A binder to this site on a Streptomyces DUF3224 domain-containing protein faces a mixed chemical problem. The target's strands present a largely aromatic surface, while the loops around them carry charges and backbone groups that need polar partners when water is displaced.

Target sequence: MPTSSSAPATPATPAPASAPASAQTGGVFTFADWQEHPLGPQGTTPRLAQASVTNSFTGRIEAPATACAYTVAYTGDDTGTYTGMELVSGSVDGREGAFVLEERGTFGPTGTTCHFEVVPGSATGELTGLTGTGGFTSRHGEPSVTYTFTYDIA

Starting nanobody: QVQLVESGGALVQPGGSLRLSCAASGFDFDNTKTRWYRQAPGKEREWVATISSDSSYIAYEDSVKGRFTISRDDARNTVYLQMNSLKPEDTAVYYCAKNLSEGSGIFPLLSWGQGTQVTVSS

Here is the predicted structure of the unmutated complex.
């Protein structure tokens, strides 16, 4: 039971201490069908690319195939940053709906770190009012990625 | 069929040297970036070095800089890892790897060799 706030905007009620470990759970996702095409000049850095990928989430988020698109800025051969959006259709802890994650991350020779948050107003169905944040760190060559996701449904 | 075959792993004493080879076939080696990884017992596989297809980009994990050298021989479709000043913490199975597709910078799926064991102990 995330936020209890049904009150109007008031002076800050002290936030409760972080919820027990349950608020920090997440799951695993796998990815497939990475496609990338260049934007603008290539051959040296900096360079840009646009990418798409399909992710399959299990755990706190259940989604068999997301639609995910990134803009990737390479500042070195294996190094750079990216931002993007991911449309998730499935469930969160058994509540069904769709929502969009806004994502940003950095990558280097060993792996990738990402932070993501729910786009305000994007959630539907039983997830209407969903807010949340999460993230992951992945290593190159691993077929699956552990993520965290902390959320509230007002 | 993509093949990456590592060889050259052995038991060596601390301070010793070893040269690993990775023979490649079944893909366009001349246009493919190649990497070395290693996995010590009970640990996750970790990146060691990368060499681009034209050798213009070479990078090393910090703990091996100055001791390890990655190189390639396009005529033999082979990538090498010269390992000098070996330490017990370099003990691991060493894997050569390539990207399954170009441009997968965020989530590179890799094709792996079978690995070759390097053991550094007195």
């Amino acid at each position: 039971m995330p936020t209890s706030s049904s009150a109007p905007a008031t002076p800050a009620t002290p936030a409760p201490a972080s919820a027990p470990a349950s608020a920090q759970t997440g799951g695993v996702f796998t990815f497939a069908d990475w496609q990338e095409h260049p934007l603008g000049p290539q051959g040296t850095t900096p360079r840009l690319a646009q990418a798409s990928v399909t992710n399959s989430f299990t755990g706190r988020i259940e989604a068999p195939a997301t639609a995910c698109a990134y803009t990737v800025a390479y500042t070195g051969d294996d190094t750079g940053t990216y931002t993007g959006m991911e449309l998730v259709s499935g469930s969160v802890d058994g509540r069904e709906g769709a929502f969009v994650l806004e994502e940003r991350g950095t990558f280097g020779p060993t792996g990738t770190t990402c932070h993501f948050e729910v786009v305000p107003g994007s959630a539907t169905g039983e997830l209407t009012g969903l807010t949340g944040t999460g993230g992951f760190t992945s290593r190159h060559g691993e077929p699956s990625v552990t993520y965290t996701f902390t959320y509230d449904i007002a | 069929q993509v093949q990456l075959v590592e060889s050259g792993g052995a038991l060596v004493q601390p301070g010793g040297s070893l040269r690993l080879s990775c023979a490649a076939s079944g893909f366009d080696f001349d246009n493919t970036k190649t990497r070395w990884y290693r996995q010590a017992p009970g640990k996750e596989r970790e990146w060691v070095a990368t060499i681009s297809s034209d050798s213009s980009y070479i990078a090393y994990e910090d703990s091996v800089k100055g001791r390890f050298t990655i190189s390639r021989d396009d005529a033999r479709n082979t990538v090498y890892l010269q390992m000098n000043s070996l330490k017990p913490e370099d003990t691991a199975v060493y894997y050569c790897a390539k990207n399954l597709s170009e441009g997968s910078g965020i989530f590179p799926l890799l094709s792996w060799g079978q690995g070759t064991q390097v053991t550094v102990s007195s």

The structures here are modeled, so every effect on binding is a prediction, not a measurement. Residues are numbered sequentially along each chain, without an antibody scheme.

At the start, binder Ile106 and Phe107 in CDR3 lie against the target's aromatic residues, and binder Lys33 and Arg35 in CDR1 form salt bridges with the loop holding target Asp77 and Asp78.

## Step 1

What does Y57V+I106Y do to the starting design? It ranks worse and is dropped. Binder Tyr57 in CDR2 originally rests on target Asp77, and binder Ile106 sits among target Trp34, Val72, Tyr82, Phe107 and Thr112. The mutant cannot be placed reliably. Tyrosine may crowd the isoleucine's niche, but either mutation could be responsible.

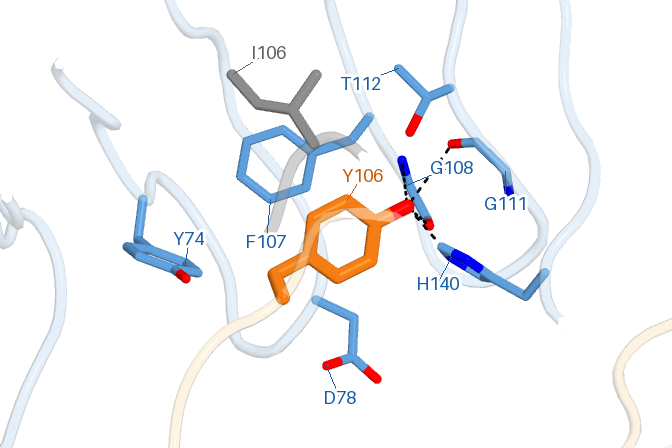
I106Y near target Tyr74, Phe107 and Thr112, with the old binder overlaid on the new pose (old side chain gray, new orange, target blue). Here and below, any dashes link polar atoms that lie close in one sampled model; some don't hold up in repeat predictions, and the text doesn't count them.

## Step 2

How does G103L+G105M+I106Y fare in CDR3? Predicted affinity falls, so the start stays. The backbone of binder Gly103 originally hydrogen-bonds to target Trp34 and Tyr74, while binder Gly105 only grazes the surface. Three larger side chains may overfill the site, though there is no dependable pose to confirm this.

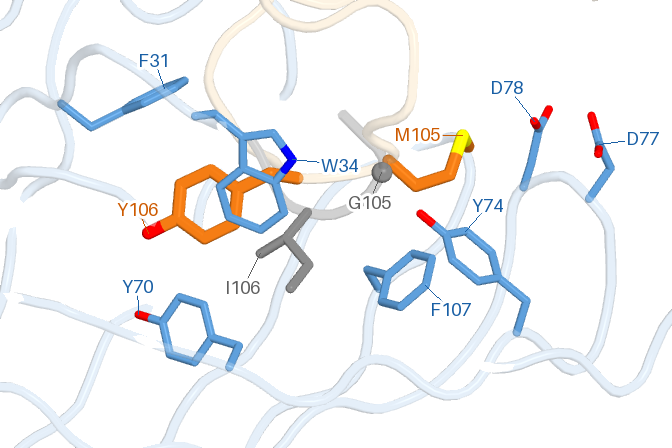
I106Y and G105M with target Trp34, Tyr74 and Phe107.

## Step 3

What happens with Y57R? The ranking is about the same, and the mutation is not kept. Binder Arg57 preserves the contact with target Asp77 and adds a salt bridge. Meanwhile binder Ile106 loses packing against target Val72 and Thr112, which may cancel any benefit.

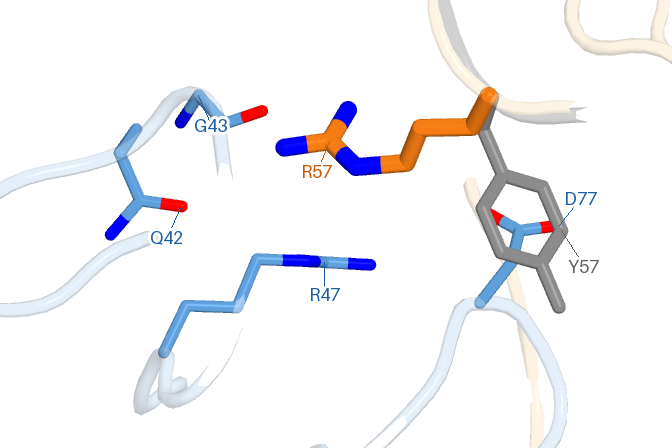
Y57R near target Arg47 and Asp77, with the old binder overlaid on the new pose.

## Step 4

Does G103Y+F107Y change the prediction? Predicted affinity holds level, and the start remains the best design so far. Binder Tyr107 keeps its aromatic neighbors and adds hydrogen bonds to target Asn55 and Tyr70. Binder Tyr103 meets target Glu36 but gives up the glycine's backbone hydrogen bonds, so gains and losses may balance.

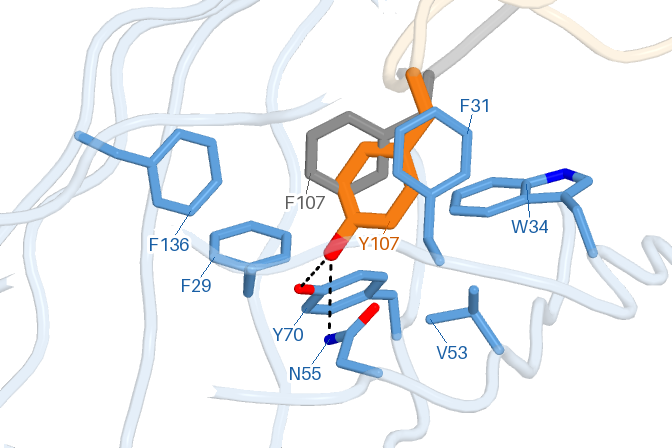
F107Y among target Phe29, Phe31, Asn55 and Tyr70.

## Step 5

What follows from G105T? It is computed to be favorable and is carried forward. Where glycine makes little contact, binder Thr105 packs against target Trp34, Tyr74 and Phe107 and hydrogen-bonds to target Glu36 and Tyr74. Its small side chain appears to fill unused space.

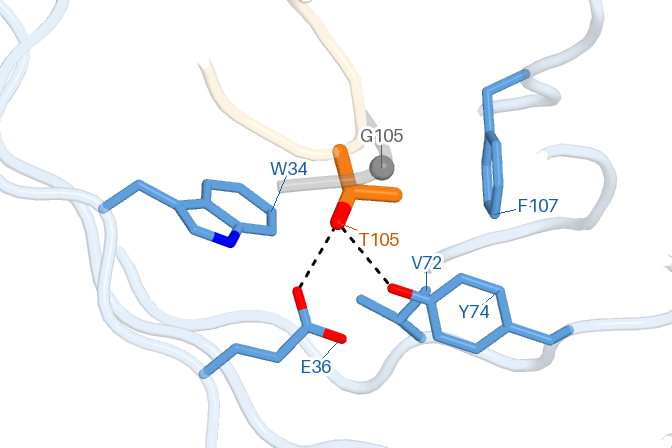
G105T with target Trp34, Glu36, Tyr74 and Phe107.

## Step 6

How does P108V in CDR3 compare? It ranks level with the best design so far and is set aside. Like the proline, binder Val108 lies on target His140 and hydrogen-bonds to target Gly141. That bond joins two backbones, which may explain why either side chain serves.

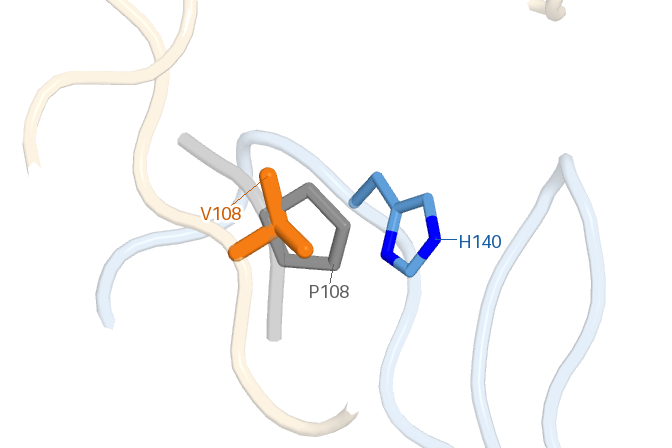
P108V beside target His140.

## Step 7

What is the effect of I106G+L110I? Predicted affinity falls sharply, and both are discarded. Glycine removes the binder side chain that touches target Trp34, Tyr70, Tyr82 and Phe107, while L110I reshapes a CDR3 contact with target His140 and Gly141. No trustworthy pose emerges. Lost hydrophobic packing is a plausible cause, but neither mutation is isolated.

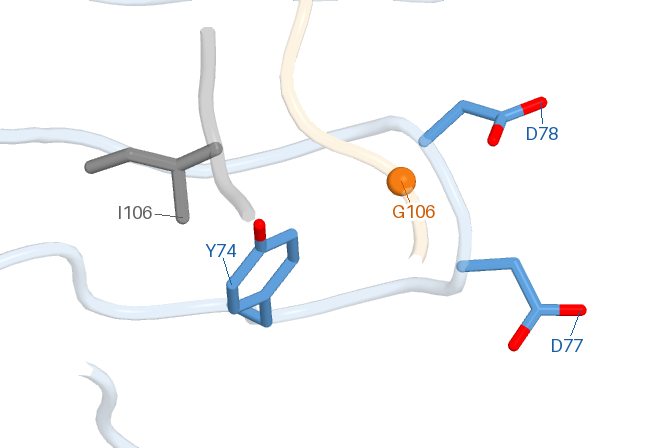
I106G with target Tyr74, Asp77 and Asp78, the old binder overlaid on the new pose.

## Step 8

What about S104R+I106R? The pair ranks far worse and is rejected. Binder Ser104 in CDR3 normally leans on target Trp34, as does binder Ile106. The mutant's placement is uncertain, but burying long, charged side chains among aromatic rings is probably costly.

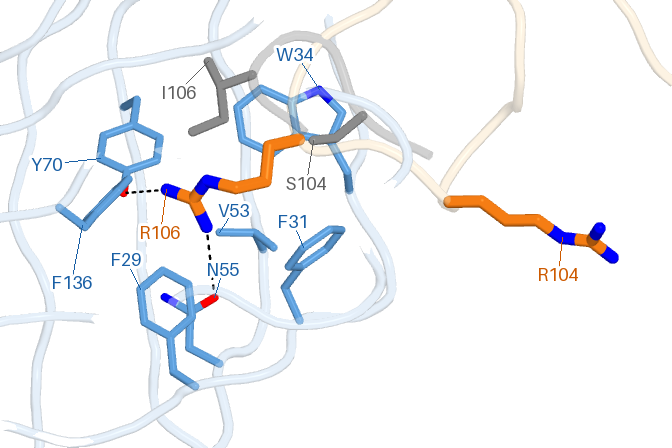
I106R and S104R with target Phe29, Phe31 and Trp34.

## Step 9

Does S52N in CDR2 matter? It is computed to be neutral and is not adopted. Serine and asparagine alike only brush target Asp77, leaving the interface essentially unchanged.

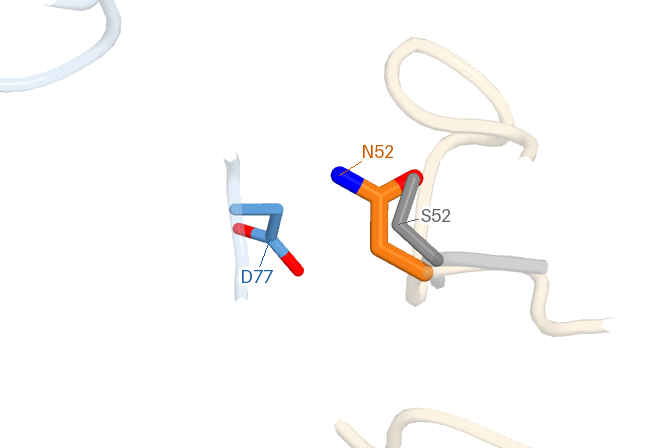
S52N beside target Asp77.

## Step 10

What comes of S52N+L109K? Predicted affinity rises, and both mutations join G105T. Binder Leu109 in CDR3 contacts target Phe31 and Pro143, whereas the lysine both packs against target Phe31 and hydrogen-bonds to its backbone. Since S52N alone is neutral, L109K probably makes the difference. The pose also shifts: binder Ile106 regains target Val72 and binder Phe107 regains target Trp34, while binder Thr105 loses its hydrogen bonds.

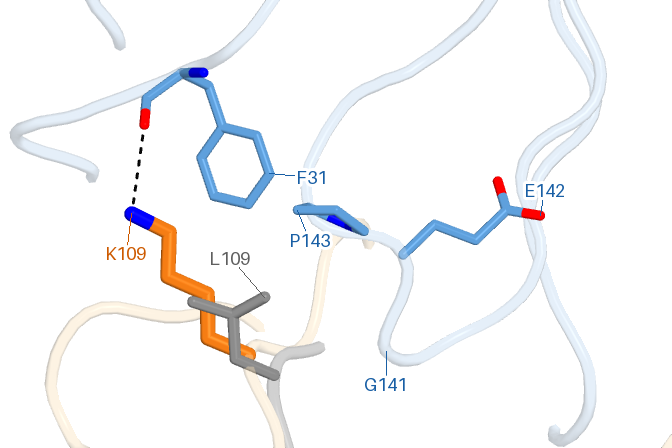
L109K with target Phe31, Glu142 and Pro143.

## Step 11

Where does D30S+G103T rank? It ranks worse and is left behind. Binder position 30 in CDR1 has no steady target contact in either form, and position 103 merely trades a glancing touch on target Phe31 for one on Trp34. Binder Glu44 comes near the like charge of target Glu142, but the contacts give no clear explanation.

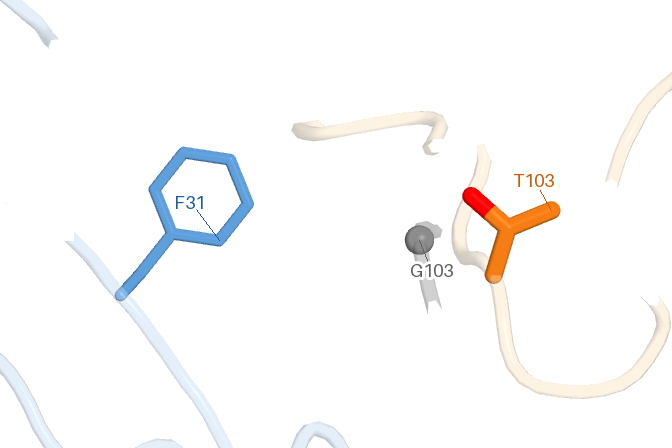
G103T near target Phe31.

## Step 12

How does the site respond to R35Q+Y57F? The pair is computed to be strongly unfavorable and is dropped. Binder Arg35 forms a salt bridge with target Asp78 and a hydrogen bond with target His140, and binder Tyr57 lies on target Asp77 and Asp78. Removing a charge and a hydroxyl may suit this acidic loop poorly, though the mutant has no reliable pose.

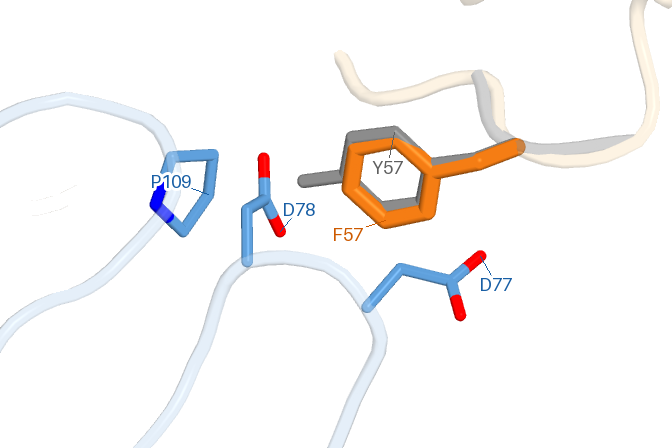
Y57F near target Asp77, Asp78 and Pro109, with the old binder overlaid on the new pose.

## Step 13

What does T105L change? Predicted affinity barely moves, so threonine stays. Binder Leu105 still packs against target Tyr74 and Phe107, though no longer against target Asp78. In this pose, occupying the space seems to matter more than offering a hydroxyl.

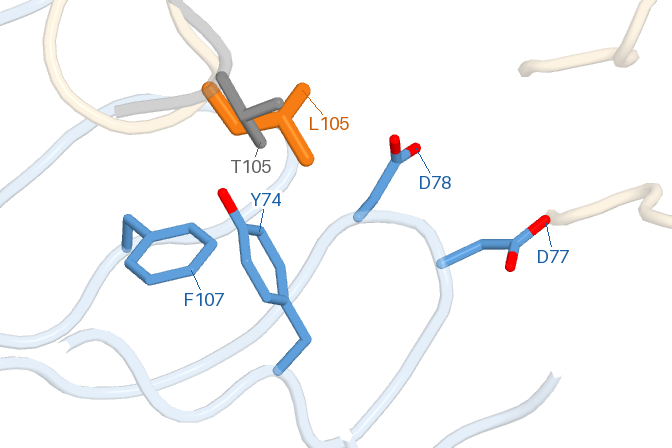
T105L with target Tyr74, Asp78 and Phe107.

## Step 14

What results from R35E+I106H? It ranks far worse and is not kept. Binder Glu35 brings a negative charge to a position paired with target Asp78, and binder His106 brings a polar ring to a hydrophobic niche. Either could hurt, and the new contacts cannot be modeled with confidence.

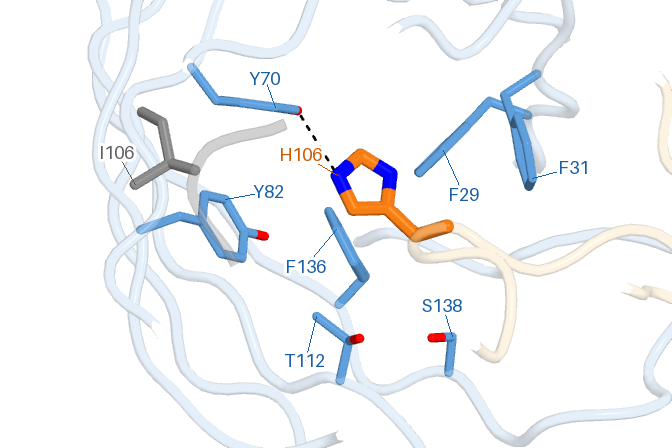
I106H with target Tyr70, Tyr82 and Thr112, the old binder overlaid on the new pose.

## Step 15

How does K33R+G103T+S104P turn out? Predicted affinity falls steeply, and the set is discarded. Binder Arg33 keeps the salt bridge to target Asp77 but not the one to Asp78. Binder Thr103 has no steady contact, Pro104 still meets target Trp34, and binder Lys109 loses its hydrogen bond to target Phe31. This step cannot apportion the loss.

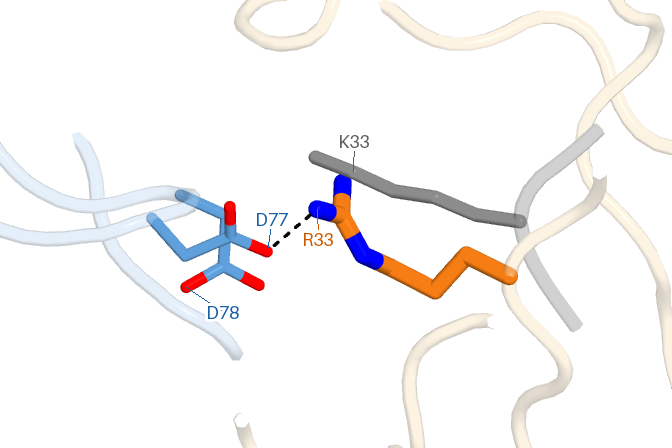
K33R beside target Asp77 and Asp78.

## Step 16

What does G103T do alone? It is computed to be unfavorable, so glycine stays. The light touch on target Phe31 disappears, and binder Lys109 again loses its hydrogen bond, although others form elsewhere. Threonine's branching near the backbone may distort the loop. Size alone seems less likely, since tyrosine is tolerated alongside F107Y.

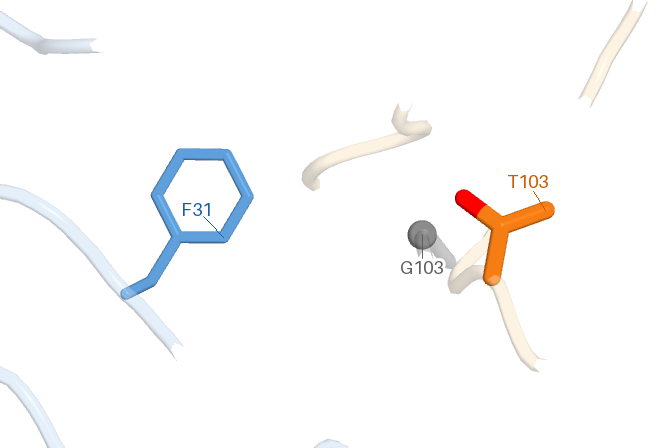
G103T with target Phe31.

## Step 17

What does K33R+T105L+P108V yield? It ranks better and becomes the best design so far. Binder Arg33 pairs with target Asp77, binder Leu105 packs against target Tyr74 and Asp78, and binder Val108 restores the backbone hydrogen bond to target Gly141. Target Asp78 loses its salt bridges but gains a hydrogen bond from binder Tyr57, while binder Arg35 bonds to the backbone of target Pro109. T105L and P108V are each neutral earlier and K33R is never tested alone, so the credit belongs to the combination.

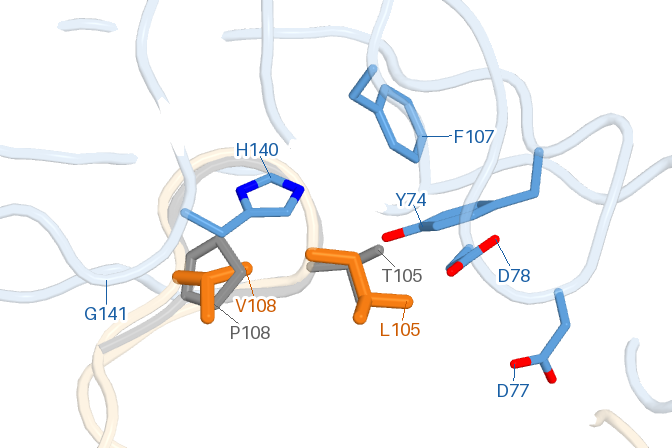
T105L and P108V with target Tyr74, Asp78, His140 and Gly141.

## Step 18

What does S104P do by itself? It ranks far worse, and serine is retained. Binder Pro104 keeps the contact with target Trp34 and adds target Phe31, while binder Phe107 loses target Val53. These changes hardly explain so large a drop. Proline may constrain the CDR3 backbone unfavorably, which would also fit step 15.

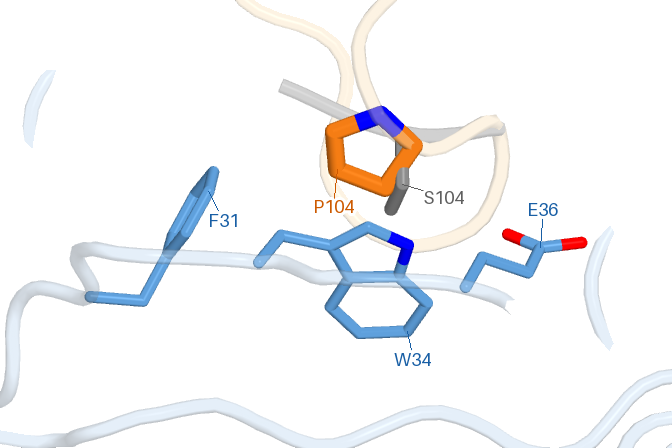
S104P with target Phe31, Trp34 and Glu36.

## What the predictions favor

The overall best design comes from step 17 and carries K33R+S52N+G105L+P108V+L109K. It ranks far better than the start, and its interface is predicted with confidence.

Final nanobody: QVQLVESGGALVQPGGSLRLSCAASGFDFDNTRTRWYRQAPGKEREWVATINSDSSYIAYEDSVKGRFTISRDDARNTVYLQMNSLKPEDTAVYYCAKNLSEGSLIFVKLSWGQGTQVTVSS

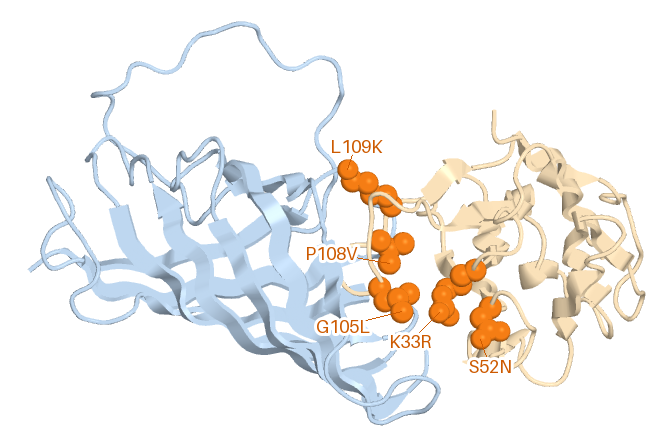
The final complex, with the target pale blue, the binder pale orange and side chains that differ from the start as orange spheres.

The predictions favor a hydrophobic center in CDR3. Binder Ile106 fits against target Trp34, Val72, Tyr82 and Phe107, and an aromatic ring at binder position 107 meets target Phe29, Phe31 and Phe136. Beside them, the binder does well with threonine or leucine at 105 against target Tyr74, valine or proline at 108 against target His140, and lysine at 109 reaching the backbone of target Phe31.

Around target Asp77 and Asp78, they favor positive side chains at binder positions 33 and 35, with binder Asn52 and Tyr57 supplying hydrogen bonds in the final model.

They disfavor threonine at binder position 103 and especially proline at 104. Every design that replaces binder Ile106 or Arg35 also ranks worse, although always with other mutations present, so keeping both is the cautious choice.